# Side-chain replacements in a minibinder against an FCP1 homology domain

Target, an FCP1 homology domain-containing protein from Cytophagales (possibly one domain of it): MIRLYLDIDGVLLTKRNTQSPDFGAEFIVFVTQYFDCYWLTTHCRGLAHTAVQYLASFYGVSTLQHLQAVKATMWETLKTEAIDFSTDFYWLEDAPFKSEQLALHKHGLTDRLLLVDLDLDKAFELRKHKMYLEELLTATE

Starting minibinder, 64 residues: VSELERLLRKDPRYRALARGVRRRAERRRAAGLSPPSEDGEGDEQFRLQVEDLDEMVERVRRAQ

Co-folded model of the target and the binder:
Amino acid sequence: MIRLYLDIDGVLLTKRNTQSPDFGAEFIVFVTQYFDCYWLTTHCRGLAHTAVQYLASFYGVSTLQHLQAVKATMWETLKTEAIDFSTDFYWLEDAPFKSEQLALHKHGLTDRLLLVDLDLDKAFELRKHKMYLEELLTATE
Amino acid sequence: VSELERLLRKDPRYRALARGVRRRAERRRAAGLSPPSEDGEGDEQFRLQVEDLDEMVERVRRAQ
Repeated sequence: MIRLYLDIDGVLLTKRNTQSPDFGAEFIVFVTQYFDCYWLTTHCRGLAHTAVQYLASFYGVSTLQHLQAVKATMWETLKTEAIDFSTDFYWLEDAPFKSEQLALHKHGLTDRLLLVDLDLDKAFELRKHKMYLEELLTATE
Repeated sequence: VSELERLLRKDPRYRALARGVRRRAERRRAAGLSPPSEDGEGDEQFRLQVEDLDEMVERVRRAQ
């Protein structure tokens, strides 16, 4: 199963007027069903329930139930500290640091970073990423 | 400036990066007393961390 590292701010919640993006709930159900999901966010520093608790006012109960499958990570300075580079992983992130991008580049894995821009195409940004991720699943069949 | 510092101190990504840069700067000063060198890419990673930190400060300043 492909591993998927999930940011919250700018990926599962908008930044300017914090709310769930269009297609957000559908995207969550999809990725938690088909990928080995891990939090990679300031809202989870070793305790997965803190991320789910933060999302509780933005998503419905059935969506929150799916989020229980997302596993914790811990990192101190750079999110790449928590990435297991030996796994088949992808990372959904809106604003990776240059120092984090260098870490991916040094492993030859710059293509594993999936940049999310919720302001670019409102309802379709997460749908675009779902389509790409679906292609990964069919390619591994 | 004081308002900028307040906003930066509240940003958990800024706080994590700033703490990491500070700790790495302290290690480098101590290591400058003749330690075995780490791998040669350490300077580039540190420079980019400092650059990332400066970019976060600028982003917050522009949002004011």

The site took in target loop residues Thr42, Arg45, Trp75 to Leu78 and Phe97, together with the helical residues Lys79, Lys98, Ser99, Glu100 and Leu102. The binder's second helix faced the region around target Trp75, its third helix ran past target Lys98, Ser99 and Leu102, and both met target Phe97.

All structures and effects on binding here were computed predictions, not measurements. Each round tested one replacement in the incumbent, the best design up to that point.

## Round 1: R9A

R9A left predicted binding about where it was. Binder Arg9, in the first helix, had no lasting contact with the target, and neither did alanine, so there was apparently little at the interface to gain or lose. The starting design remained the incumbent.

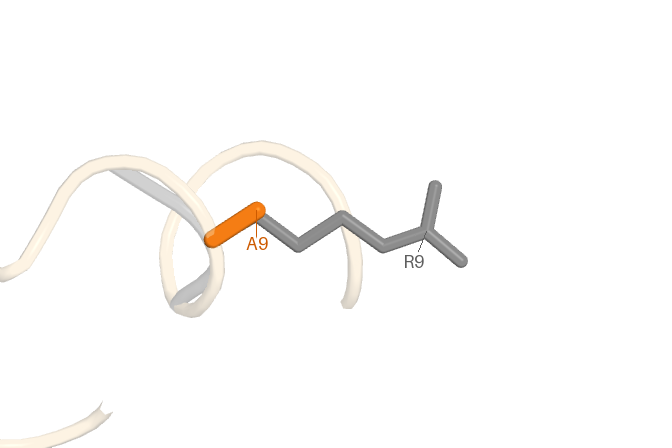
R9A, with no target residue near enough to draw; close-ups show the old side chain in gray, the new one in orange and any target residues in blue. Only one of the repeated predictions is pictured each time, with dashes for its possible hydrogen bonds; a bond that most other predictions lack is treated as absent in the text.

## Round 2: E41S

The calculation was indifferent to E41S, and it was not kept. Glu41, in a binder loop, had rested against target Lys106 and formed a salt bridge with it, while serine found no stable partner. That ion pair probably contributed little, as is common when water competes for both charges.

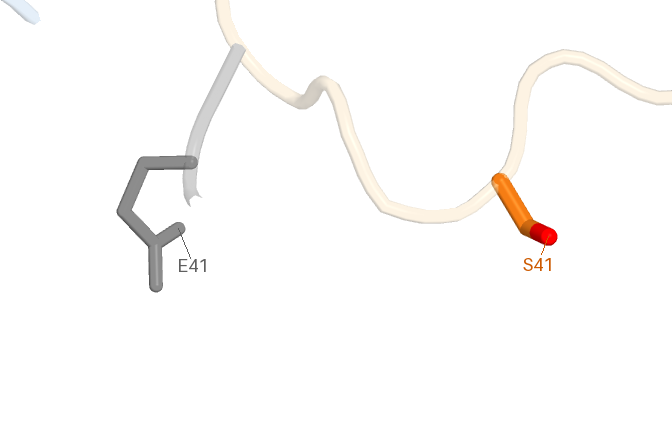
E41S, with the old binder superimposed on the new pose and no target residue within drawing range.

## Round 3: R19K

With R19K, predicted affinity hardly moved. Arg19, in the binder's second helix, had placed its positive charge near that of target Arg45, whereas lysine made no consistent contact. Removing this close approach brought no evident benefit, and Arg19 stayed.

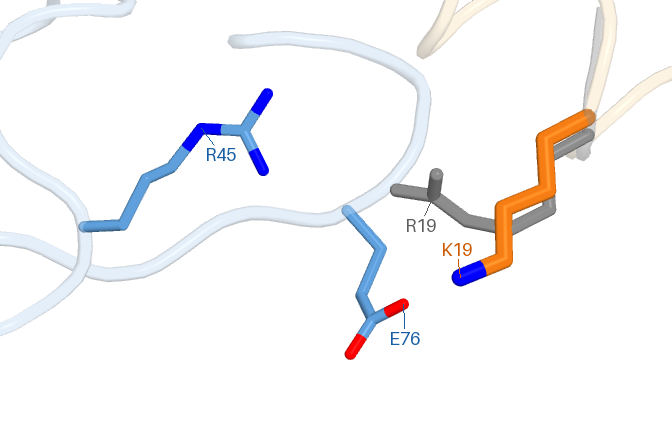
R19K beside target Arg45 and Glu76.

## Round 4: Q45E

Q45E made no appreciable difference to the strength of the modelled interaction. Binder Gln45, in the third helix, had hydrogen-bonded to the backbone of target Ser99 and leaned on Ser99 and Leu102. Glutamate only grazed those two and target Leu78, which suggested that the glutamine's contacts were dispensable. The incumbent was unchanged.

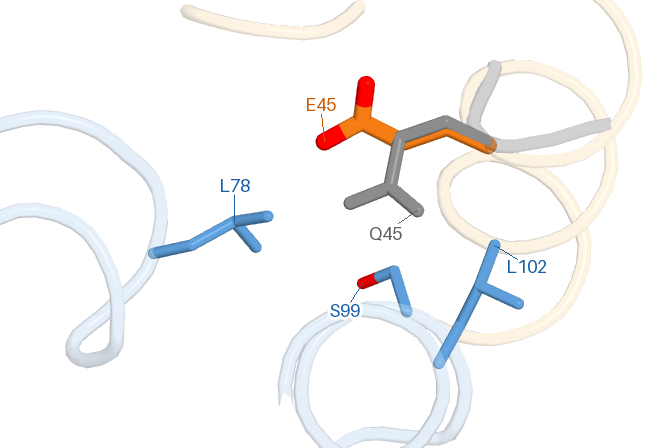
Q45E with target Leu78, Ser99 and Leu102.

## Round 5: R13M

R13M gave a far poorer predicted binder and was discarded. From the binder's second helix, Arg13 had lain against target Thr42, Trp75, Lys79 and Phe97 and formed a salt bridge with target Glu100.

Methionine preserved the packing and removed a positive charge from the vicinity of target Lys79, but it could not pair with Glu100. The likely lesson was that the salt bridge outweighed any repulsion, and that filling the space with a nonpolar chain was not enough.

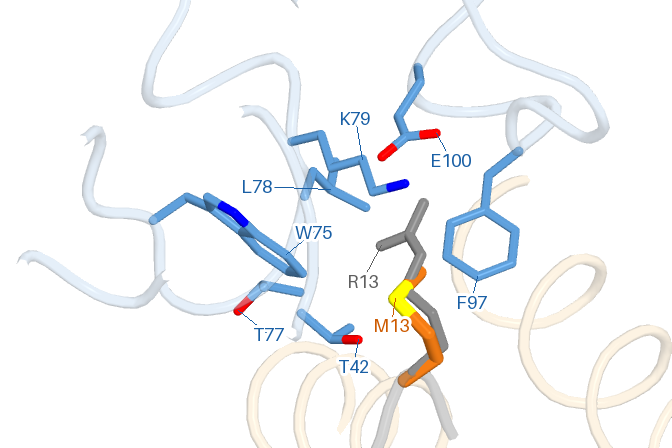
R13M among target residues including Thr42, Trp75, Lys79, Phe97 and Glu100.

## Round 6: R13Q

Predicted affinity fell with R13Q. Glutamine still touched target Thr42 and Phe97, but gave up the contacts with Trp75 and Lys79 as well as the Glu100 salt bridge. Both neutral replacements had lost that bridge, which pointed to a need for the charge. The contacts did not explain why glutamine suffered less than methionine. Binder Arg13 was retained.

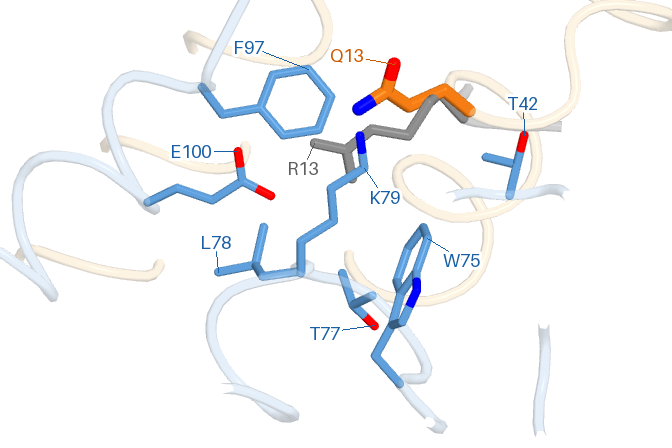
R13Q with surrounding target residues, including Thr42, Trp75, Lys79, Phe97 and Glu100.

## Round 7: A16R

A16R was favored by the calculation and became the new incumbent. Ala16, in the binder's second helix, had only skimmed target Arg45, Trp75, Glu76 and Thr77. Arginine was long enough to settle against Arg45 and Trp75.

Arginine often lies well along an aromatic ring, and its flat guanidinium group can stack with another despite their shared charge. The added packing plausibly outweighed both the nearby charge of target Arg45 and the loss of a salt bridge between binder Arg23 and target Glu76.

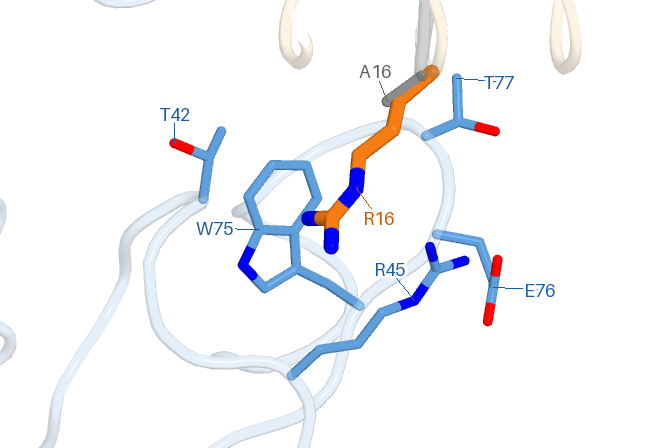
A16R facing target Thr42, Arg45, Trp75, Glu76 and Thr77.

## Round 8: D52Q

The modelled interaction got much weaker when D52Q was added to the A16R incumbent. Asp52, in the binder's third helix, had sat against target Phe97 and Lys98, hydrogen-bonding to the backbone of Lys98 and Ser99 and to the Ser99 side chain.

Glutamine kept the Phe97 contact and the Lys98 backbone bond but lost the bonds to Ser99. Elsewhere, binder Gln45 slipped off target Ser99, while binder Arg13 gained a bond to the backbone of target Thr77. A short carboxylate is well suited to capping exposed backbone NH groups at the start of a helix, and the longer, neutral amide probably could not fill that role. Asp52 stayed.

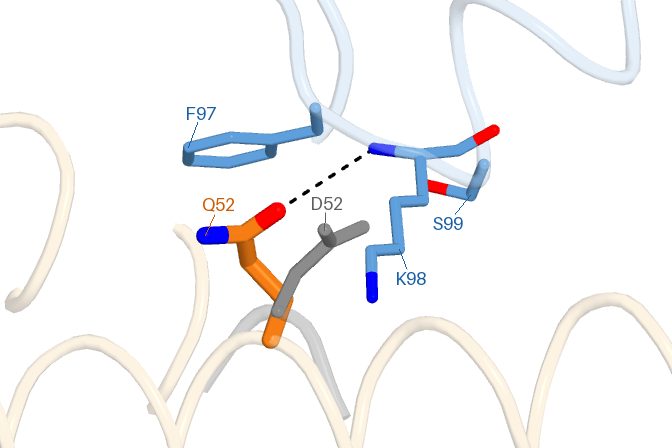
D52Q next to target Phe97, Lys98 and Ser99.

## Round 9: E44D

E44D produced a comparable predicted binder and was not adopted. Glu44, in the binder's third helix, had rested on target Leu102, which the shorter aspartate scarcely reached. This contact seemed to carry little weight.

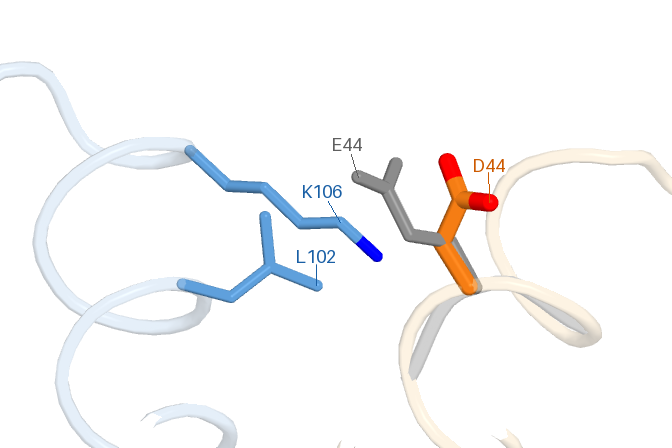
E44D near target Leu102 and Lys106.

## Round 10: E55D

Predicted binding was essentially unchanged by E55D. In the incumbent, Glu55 of the binder's third helix formed a salt bridge with target Lys98. Aspartate maintained it, and binder Glu51 paired with the same lysine too. The extra ion pair brought no clear advantage, so the incumbent stood.

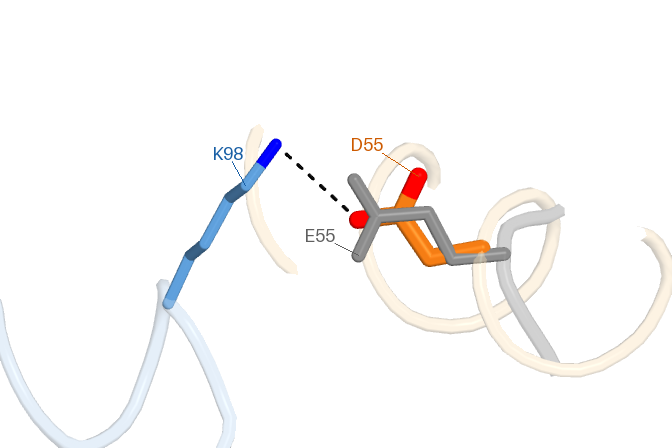
E55D alongside target Lys98.

## Round 11: G20H

The calculation disfavored G20H, and it was dropped. Gly20, in the binder's second helix, had just brushed target Thr77. Histidine made fuller contact there, and binder Arg13 gained a hydrogen bond to that threonine's backbone.

However, binder Gln49 lost its contact with target Leu78, and the salt bridge to target Lys98 passed from binder Glu55 to Glu51. The added bulk may have shifted how the neighbouring helix sat on the target, at a cost greater than the local gain.

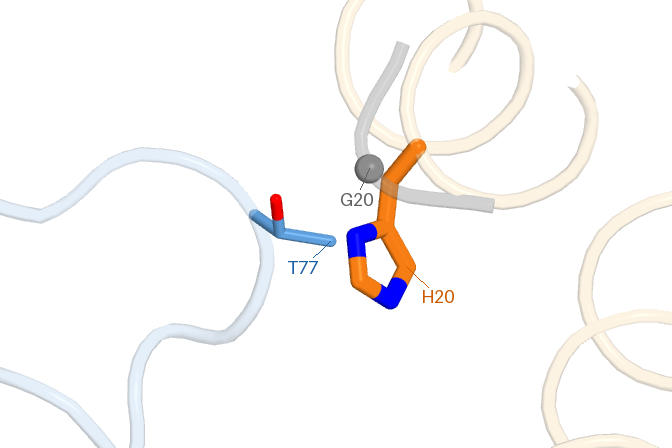
G20H opposite target Thr77.

## Round 12: L48D

Predicted binding was weaker with L48D. Leu48, in the binder's third helix, had covered target Lys98, Ser99 and Leu102, and aspartate held on to Lys98 alone. The second helix's contacts changed as well: binder Pro12 and Arg13 left target Thr42, Arg13 moved away from target Lys79's charge, and binder Arg13, Arg16 and Leu17 picked up contacts with target Thr77.

A short, charged side chain was presumably a poor match for the nonpolar surface of target Leu102, even with a lysine close by. The binder kept Leu48.

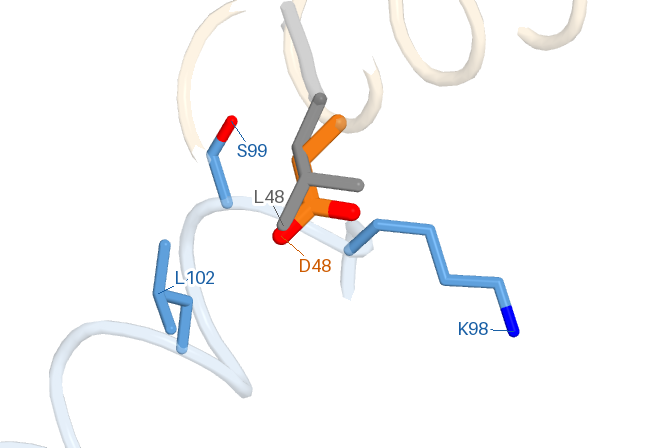
L48D with target Lys98, Ser99 and Leu102.

## Round 13: D52N

Predicted affinity fell sharply with D52N, which was rejected. The binder could not be placed reliably on the target, so there were no new contacts to compare with the bonds from Asp52 to target Lys98 and Ser99.

Asparagine is nearly the size of aspartate, but it is neutral and swaps an acceptor oxygen for a donor NH2 group. Taken with D52Q, this suggested that the position needed the carboxylate itself, and that matching its length was insufficient.

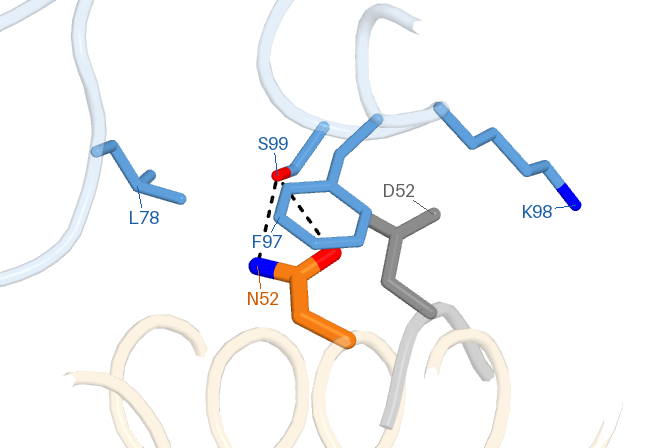
D52N with target Leu78, Phe97, Lys98 and Ser99.

## Round 14: L17F

L17F was strongly disfavored by the calculation. Leu17, in the binder's second helix, had nestled against target Phe97. Phenylalanine kept that contact and reached target Thr77 and Leu78, but binder Pro12 came away from target Thr42, and binder Gln45 from target Ser99.

Losses on both helices hinted that the ring was too bulky for the space and disturbed the fit around it. Leucine stayed in the incumbent.

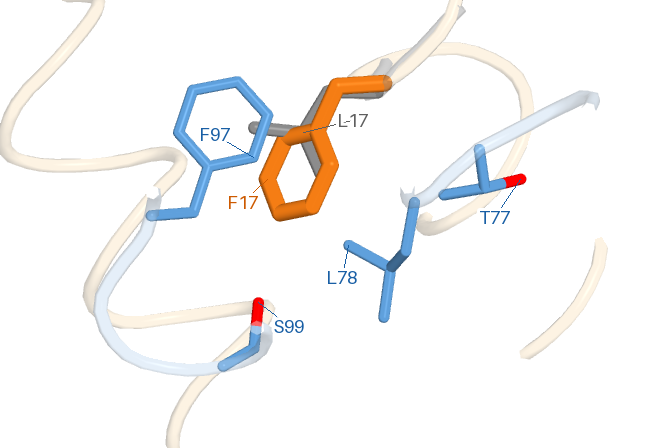
L17F amid target Thr77, Leu78, Phe97 and Ser99.

## Round 15: Q49M

Q49M made a better predicted binder and joined A16R in the incumbent. Gln49, in the binder's third helix, had touched target Leu78, and methionine lay against both Leu78 and Ser99. Binder Gln45 meanwhile shifted its packing from target Ser99 to Leu78.

Methionine has roughly the reach of glutamine without a polar amide that must shed water on burial. It probably offered a more suitable surface to the target leucine.

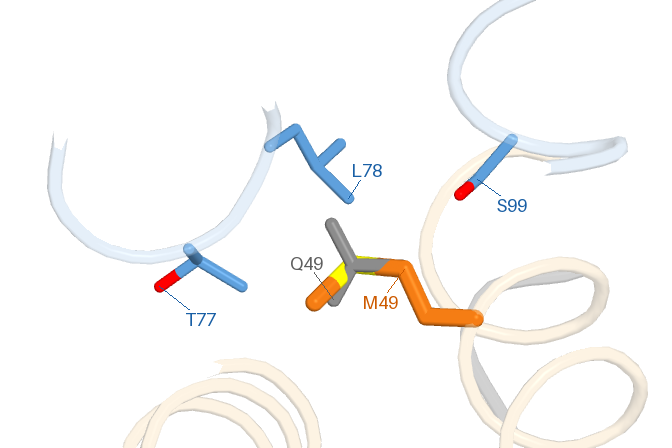
Q49M beside target Thr77, Leu78 and Ser99.

## Round 16: E55R

E55R left predicted affinity about level with the new incumbent's and was not carried forward. In this background, binder Glu55 made only glancing contact with target Lys98, while arginine lay against it. With both a shorter acid and a reversed charge tolerated, charge at binder position 55 appeared to matter little.

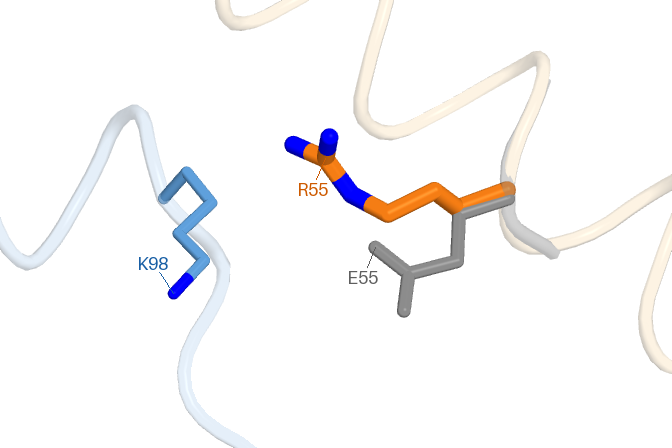
E55R next to target Lys98.

## Round 17: M49N

M49N greatly weakened the modelled interaction, and the incumbent kept Met49. Asparagine formed a hydrogen bond with target Ser99 but lost methionine's packing against Leu78 and Ser99. Methionine had also outperformed glutamine, so the position seemed to reward length and nonpolar surface more than an added polar bond.

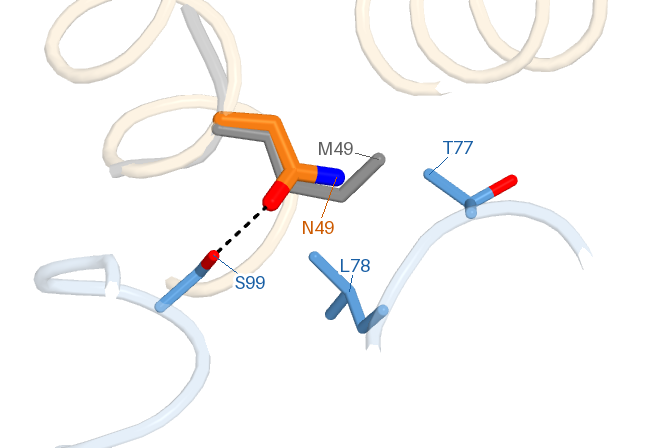
M49N with target Thr77, Leu78 and Ser99.

## The resulting design: A16R+Q49M

The best design overall was A16R+Q49M. Its predicted binding was stronger than that of the starting design, and its interface was modelled with confidence.

Final sequence: VSELERLLRKDPRYRRLARGVRRRAERRRAAGLSPPSEDGEGDEQFRLMVEDLDEMVERVRRAQ

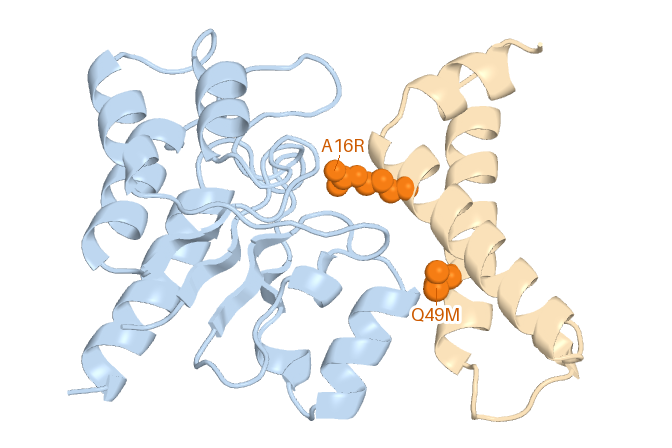
The whole final complex, with the target in pale blue, the binder in pale orange and the replaced binder side chains, Arg16 and Met49, as orange spheres.

## What this target wanted from a binder

The predictions favored two charged anchors. Binder Arg13 combined packing around target Trp75 and Phe97 with a salt bridge to Glu100, and binder Asp52 hydrogen-bonded to the target's Lys98 and Ser99 segment. Every neutral replacement tried at either anchor lowered predicted affinity.

Around these, the calculation preferred nonpolar side chains of suitable size: binder Leu17 against target Phe97, binder Leu48 across target Lys98, Ser99 and Leu102, and binder Met49 over target Leu78 and Ser99. At binder position 16, it favored an arginine that reached target Trp75 and Arg45, despite the like charge.

On the same predictions, the changes to avoid were rings at binder positions 17 and 20 and short polar side chains at 48 and 49, even where they created new contacts. The replacements tried at binder positions 9, 19, 41, 44, 45 and 55 made little difference. Peripheral salt bridges appeared to count for much less than intact anchors and a close fit between them.